The target is the tRNA threonylcarbamoyladenosine biosynthesis protein TsaE from Candidatus Lloydbacteria.

Target sequence: MKDLAPHHESASVVALYGDLGSGKTTFVQAVAKALGVRATIISPTFVLERAYTLKDQPFARLLHIDCYRIEKSDEMCALNWDEKIRNPKNIIFVEWAERIEDTLPPNTVRIYFEHVDETMRRIAVKTPMTKNRNF

Starting nanobody, numbered sequentially along the chain: QVQLVESGGGLVQAGGSLRLSCAASRSDVNINVMGWYRQAPGKQRELVADIYYRGTTDYADSVKGRFTIARDNAKNTAYLQMNSLKPEDTAVYYCNAILLSGSVRVLWGQGTQVTVSS

Predicted starting complex, target first:
Amino acid sequence: MKDLAPHHESASVVALYGDLGSGKTTFVQAVAKALGVRATIISPTFVLERAYTLKDQPFARLLHIDCYRIEKSDEMCALNWDEKIRNPKNIIFVEWAERIEDTLPPNTVRIYFEHVDETMRRIAVKTPMTKNRNF
Amino acid sequence: QVQLVESGGGLVQAGGSLRLSCAASRSDVNINVMGWYRQAPGKQRELVADIYYRGTTDYADSVKGRFTIARDNAKNTAYLQMNSLKPEDTAVYYCNAILLSGSVRVLWGQGTQVTVSS
């Protein structure tokens, strides 16, 4: 999971699902740290998007997008979403991805932050089966 | 509480067809993805097919072209049409759903036996 390789012709998109406080942003922080981002990673809930330049990594940029305030998926045009998902140098994390489900590329990895009970959380991962050389 | 109610399994001859159904007990909840896993005796549970709320589907290579998944969002019900069944499709099929109403919750059905005889 955290050593994702770039696709040939499209960005690596990771959709994150879960309630406020479920661990989505903490997960992005951990991945970003593993990819060498030293800046404090803050959820971009109110600014919609934050971008981070990566050095010495298979990806050139990490994009962190929070769709909490998105009402219609065509609002993603203001972010040049189509261009971003076509760029294989981008790794993109989308919080509240259900708001833009119809715009997600076919190769999107989906991570669900499950609330099992008051003391237990789990992660369920759905990786596309049909379009890649996945093993 | 939300439960998954499964139906449609059974015994069928090779080359035959079966249709599995999986209905959530409430229609007023957001189910992001519904699908099936299967587990044959002595094997690990494997994903068979998923269908997302907006209609995107994903299939295991072993069932592509033979199985079709569909969902009725108004009823929170998914259907797996299994055609051209083979003995290696014999397994217990478990409905799986991921609920996004409030907290994220992963739901499993009780399992439905599918047996394909030669």
């Amino acid at each position: 999971m955290k050593d994702l390789a770039p696709h040939h012709e499209s960005a690596s998109v990771v959709a994150l699902y879960g309630d406020l406080g479920s661990g989505k942003t903490t997960f992005v922080q951990a991945v970003a740290k593993a990819l060498g981002v030293r800046a404090t990673i803050i959820s971009p809930t109110f600014v919609l998007e934050r971008a981070y330049t990566l050095k010495d990594q298979p990806f050139a940029r990490l994009l962190h997008i929070d769709c909490y305030r998105i009402e219609k998926s065509d609002e993603m045009c203001a972010l040049n979403w189509d261009e971003k998902i076509r760029n294989p140098k981008n790794i993109i994390f989308v919080e509240w991805a259900e708001r833009i489900e119809d715009t997600l590329p076919p190769n999107t990895v989906r991570i669900y932050f499950e609330h099992v009970d008051e003391t237990m959380r789990r992660i369920a991962v759905k990786t596309p089966m049909t379009k890649n050389r996945n093993f | 509480q939300v439960q998954l109610v499964e139906s449609g399994g059974g015994l069928v001859q090779a080359g035959g067809s079966l249709r599995l159904s999986c209905a959530a007990s409430r229609s007023d909840v957001n189910i992001n993805v519904m699908g099936w896993y299967r587990q044959a005796p002595g094997k690990q549970r494997e994903l068979v097919a998923d269908i997302y709320y907006r209609g995107t589907t994903d299939y295991a290579d072993s069932v592509k072209g033979r199985f079709t998944i569909a969902r009725d969002n108004a009823k929170n019900t998914a259907y797996l049409q299994m055609n051209s069944l083979k003995p290696e499709d014999t397994a217990v099929y478990y409905c799986n759903a991921i609920l996004l109403s409030g907290s994220v919750r992963v739901l499993w059905g009780q399992g439905t036996q599918v047996t394909v005889s030669s």

All structures and binding outcomes here were computed, and none was measured.

Round 1 combined Y52Q in CDR2 with V106Q in CDR3 and gave a large predicted loss. Y52 had packed against target R110, while V106 had packed against target E114 and hydrogen-bonded to it through its backbone. The variant had no reliable pose, so the loss could not be traced to either glutamine.

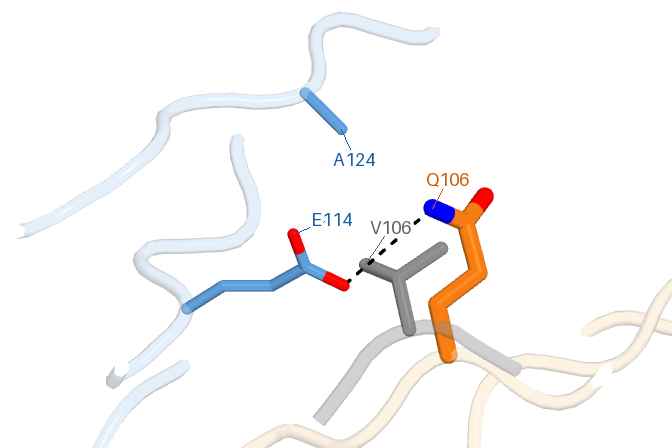
V106Q beside target E114 and A124, with the old side chain in gray, the new one in orange and target residues in blue. The close-ups each come from a single predicted structure, whose polar contacts are dashed; the text goes by what most predictions agree on, which may be fewer bonds.

Round 2 tested Y52E alone, and predicted affinity fell sharply. No dependable pose emerged. Although glutamate can pair with arginine, the result suggested that target R110 was better served by an aromatic ring to lie against.

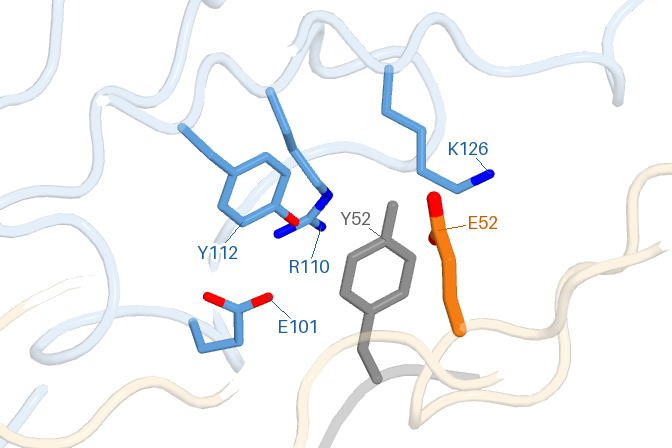
Y52E with target E101, R110, Y112 and K126.

In round 3, L100W in CDR3 had a strongly negative predicted effect. The leucine had nestled against target Y17, E98 and Y112. Tryptophan was probably too bulky for that space, though the complex was too uncertain to show it.

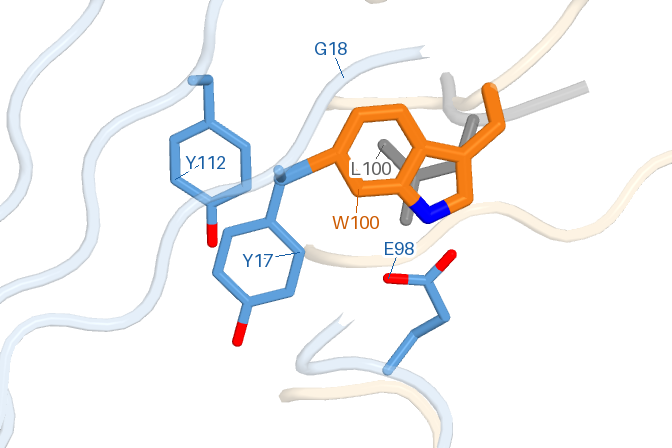
L100W with target Y17, G18, E98 and Y112.

Round 4 paired N32H in CDR1 with V106I, and predicted binding improved. Like the asparagine, H32 packed against and hydrogen-bonded to target Y112, but it also reached target Y17 and E101, forming a hydrogen bond with the latter. I106 kept valine's contacts with target E114 and extended along the strand residues R122, I123 and A124. Elsewhere, binder R105 gained a salt bridge to target E114, while binder S103 lost its hydrogen bond to target D19. Both replacements plausibly helped by covering more surface, but neither was tested alone. Both entered the working design.

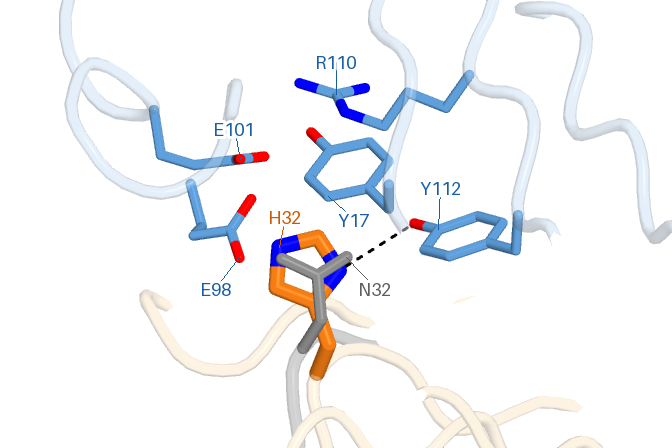
N32H with target Y17, E98, E101, R110 and Y112.

Round 5 brought Y52F and I106N, for a predicted loss. F52 still lay against target R110. N106 retained the backbone hydrogen bond to target E114 but none of isoleucine's packing, and binder R105 lost its salt bridge. The contacts pointed to the polar asparagine as the likelier cause, although the missing tyrosine hydroxyl might also have mattered.

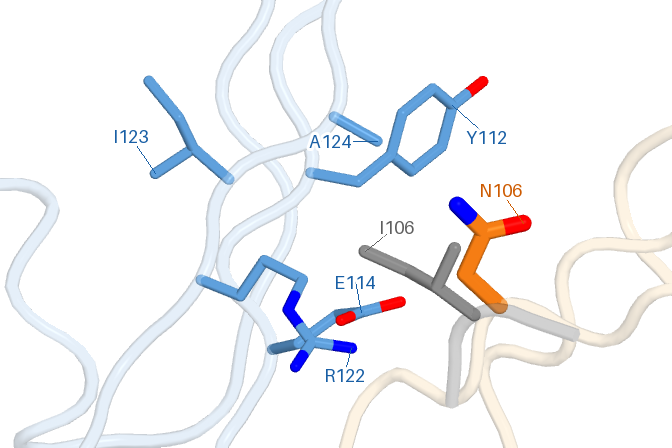
I106N with target Y112, E114, R122, I123 and A124.

With I106Y in round 6, predicted affinity dropped steeply. The variant could not be placed on the target with confidence. Isoleucine's snug fit against target E114 and R122 to A124 may have left no room for a long, rigid ring.

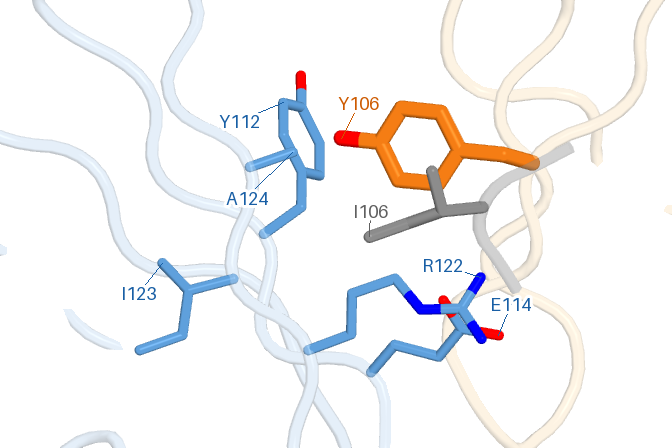
I106Y with target Y112, E114, R122, I123 and A124.

Round 7 introduced Y52D together with I98E in CDR3, and predicted binding was greatly reduced. The old side chains had rested on target R110 and Y112, respectively, and no trustworthy pose showed the new ones. Trading packing surfaces for charges that prefer water was probably costly, but the two effects could not be separated.

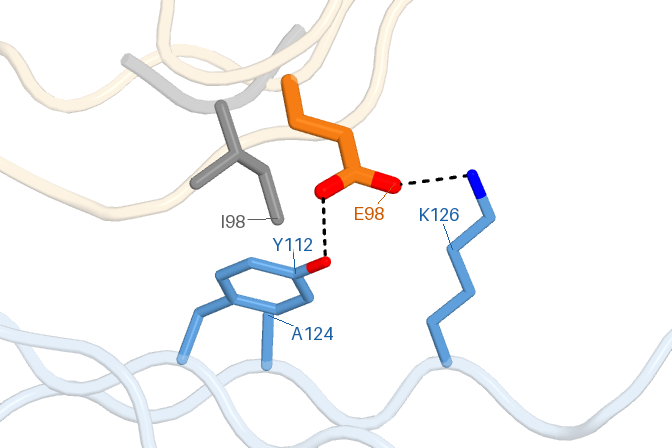
I98E with target Y112, A124 and K126.

The predicted effect of Y53K, a CDR2 replacement in round 8, was negative. Neither tyrosine nor lysine touched the target consistently. Binder R54 gained a salt bridge to target D102, but H32 lost its hydrogen bond to target E101, and binder V33 and D50 stopped packing against target K126. The tyrosine may have supported the neighboring loops indirectly.

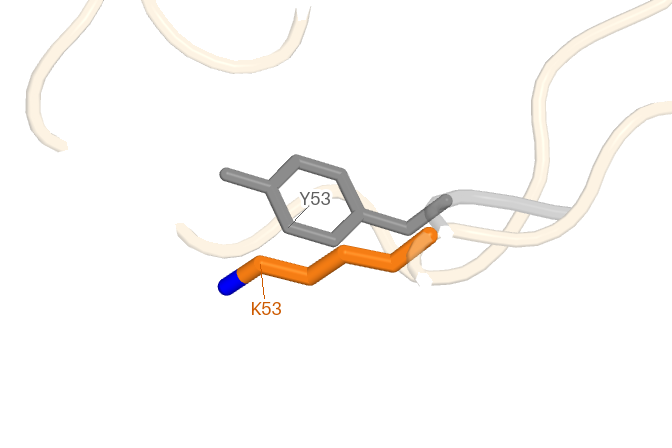
Y53K, with no target residue close enough to be drawn.

Round 9 combined Y59V in CDR2 with I98M and left predicted binding essentially unchanged. Either residue at position 59 only grazed target M129. M98 kept isoleucine's contact with target Y112 and added A124. Nearby, binder S103 regained its hydrogen bond to target D19, while binder V104 exchanged target Y17, F113 and E114 for G18. These shifts may have cancelled out, and the working design stayed as it was.

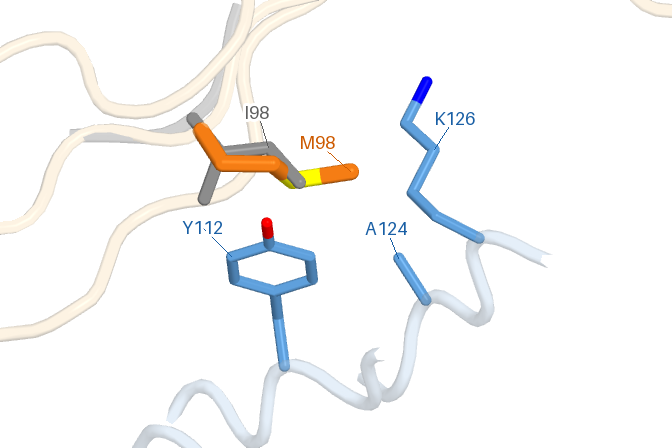
I98M with target Y112, A124 and K126.

In round 10, T57I in CDR2 and S101D in CDR3 produced a predicted gain. Neither position had a stable target contact before or after. Binder S103 began packing against target D19 and binder R105 lost its salt bridge to target E114, which did not readily explain the result. Both replacements were carried forward, their separate contributions unknown.

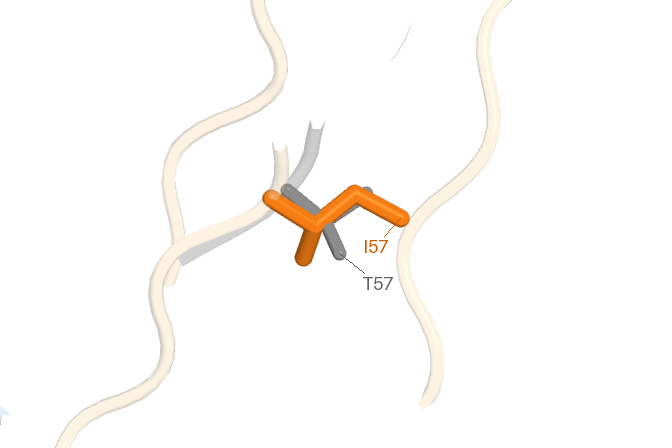
T57I, with no target residue near enough to be shown.

Round 11 made the replacements D58Q in CDR2 and V104E in CDR3, and the predicted loss was large. D58 had packed against target P128 and M129 and hydrogen-bonded to the M129 backbone. V104 had lain against target Y17, Y112, F113 and E114, an unpromising place for a negative charge. With no credible pose, either change could have been responsible.

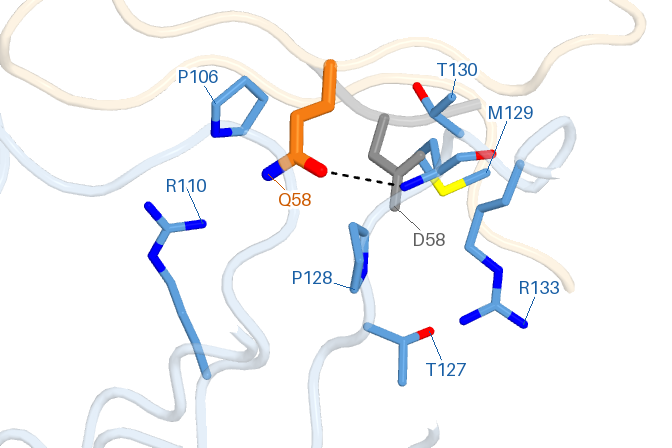
D58Q with nearby target residues, including P128, M129 and T130.

Predicted affinity fell with D58G in round 12. Lacking a side chain, glycine merely brushed target M129 and lost both the hydrogen bond and the packing against P128. Binder R54 also lost contact with target E101. The aspartate thus appeared to anchor CDR2 to this target loop.

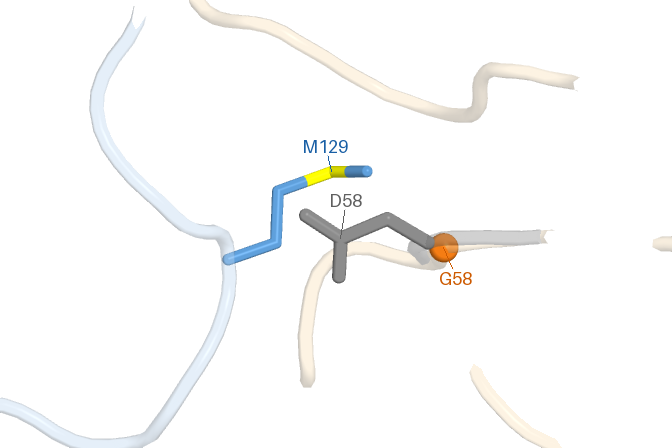
D58G beside target M129, with the old binder laid onto the new pose.

Round 13 joined D58S to N96L in CDR3, with a strongly negative predicted effect. The pose was too uncertain to interpret. Serine might have fallen short of the target M129 backbone, and leucine's side chain could not make the hydrogen bond that N96 had formed with target K126. Neither replacement was isolated.

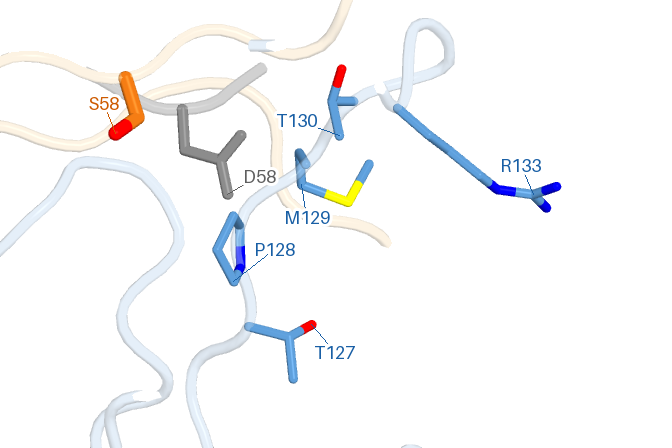
D58S with target T127, P128, M129, T130 and R133.

Round 14 tried I98Y, which reduced predicted binding. The tyrosine kept isoleucine's packing against target Y112 and K126 and added A124. However, binder D50 stopped packing against target K126, N96 lost its hydrogen bond to that lysine, and I106 lost its backbone hydrogen bond to target E114. A new salt bridge from binder R54 to target D102 apparently did not compensate. The larger ring seemed to gain surface by displacing its neighbors.

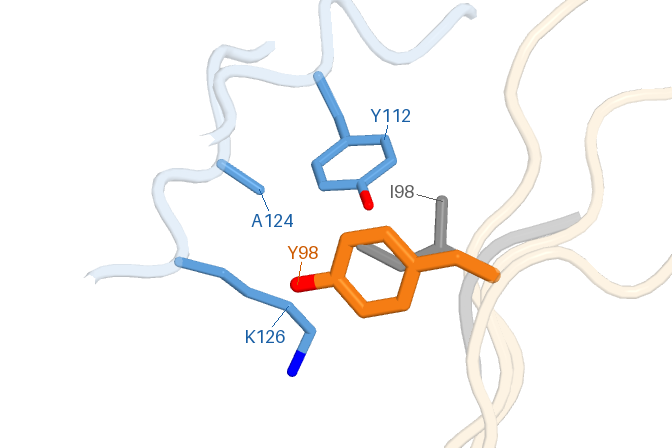
I98Y with target Y112, A124 and K126.

In round 15, T56L in CDR2 raised predicted affinity. Threonine had made no lasting target contact, whereas leucine just reached target R110. It may have added a little nonpolar cover at the rim, although so faint a contact was only a partial explanation. The replacement joined the working design.

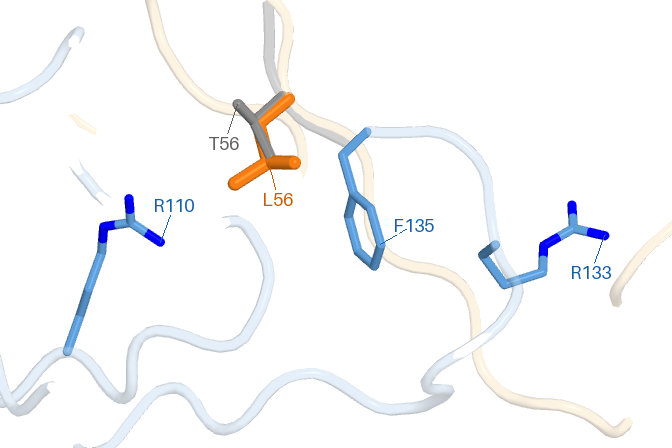
T56L with target R110, R133 and F135.

The best design overall carried N32H, T56L, T57I, S101D and V106I. It showed a large predicted gain over the starting nanobody, and its interface was modelled with moderate confidence.

Final sequence: QVQLVESGGGLVQAGGSLRLSCAASRSDVNIHVMGWYRQAPGKQRELVADIYYRGLIDYADSVKGRFTIARDNAKNTAYLQMNSLKPEDTAVYYCNAILLDGSVRILWGQGTQVTVSS

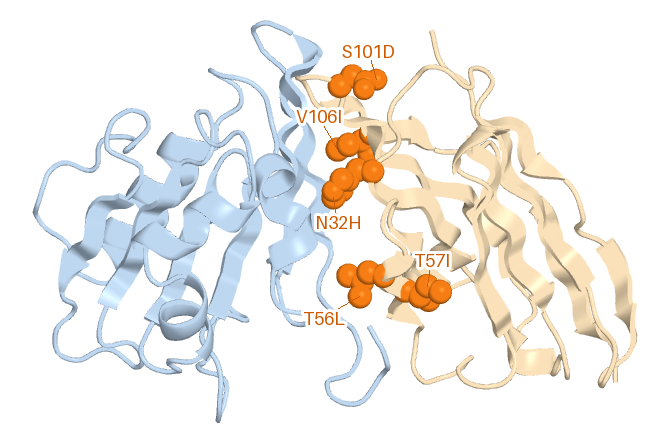
The final complex, with the target in pale blue, the binder in pale orange and side chains that differ from the start as orange spheres.

For this target, the predictions favor moderately sized nonpolar side chains in CDR3: binder I98 on target Y112, L100 on Y17 and E98, V104 on Y17 and Y112 to E114, and I106 on E114 and R122 to A124. They also favor a histidine at binder position 32 that can hydrogen-bond to target E101 and Y112, and an aromatic ring at position 52 against target R110, with leucine at position 56 close by.

The modelled polar anchors are binder Y37, D50 and N96 around target K126, and binder D58 at the backbone of target M129. The predictions argue against large aromatics at binder positions 98, 100 and 106, glutamate at 52, lysine at 53 and removal of the side chain at 58. Less certainly, because those replacements came in pairs, they also disfavor polar or charged side chains at 98, 104 and 106.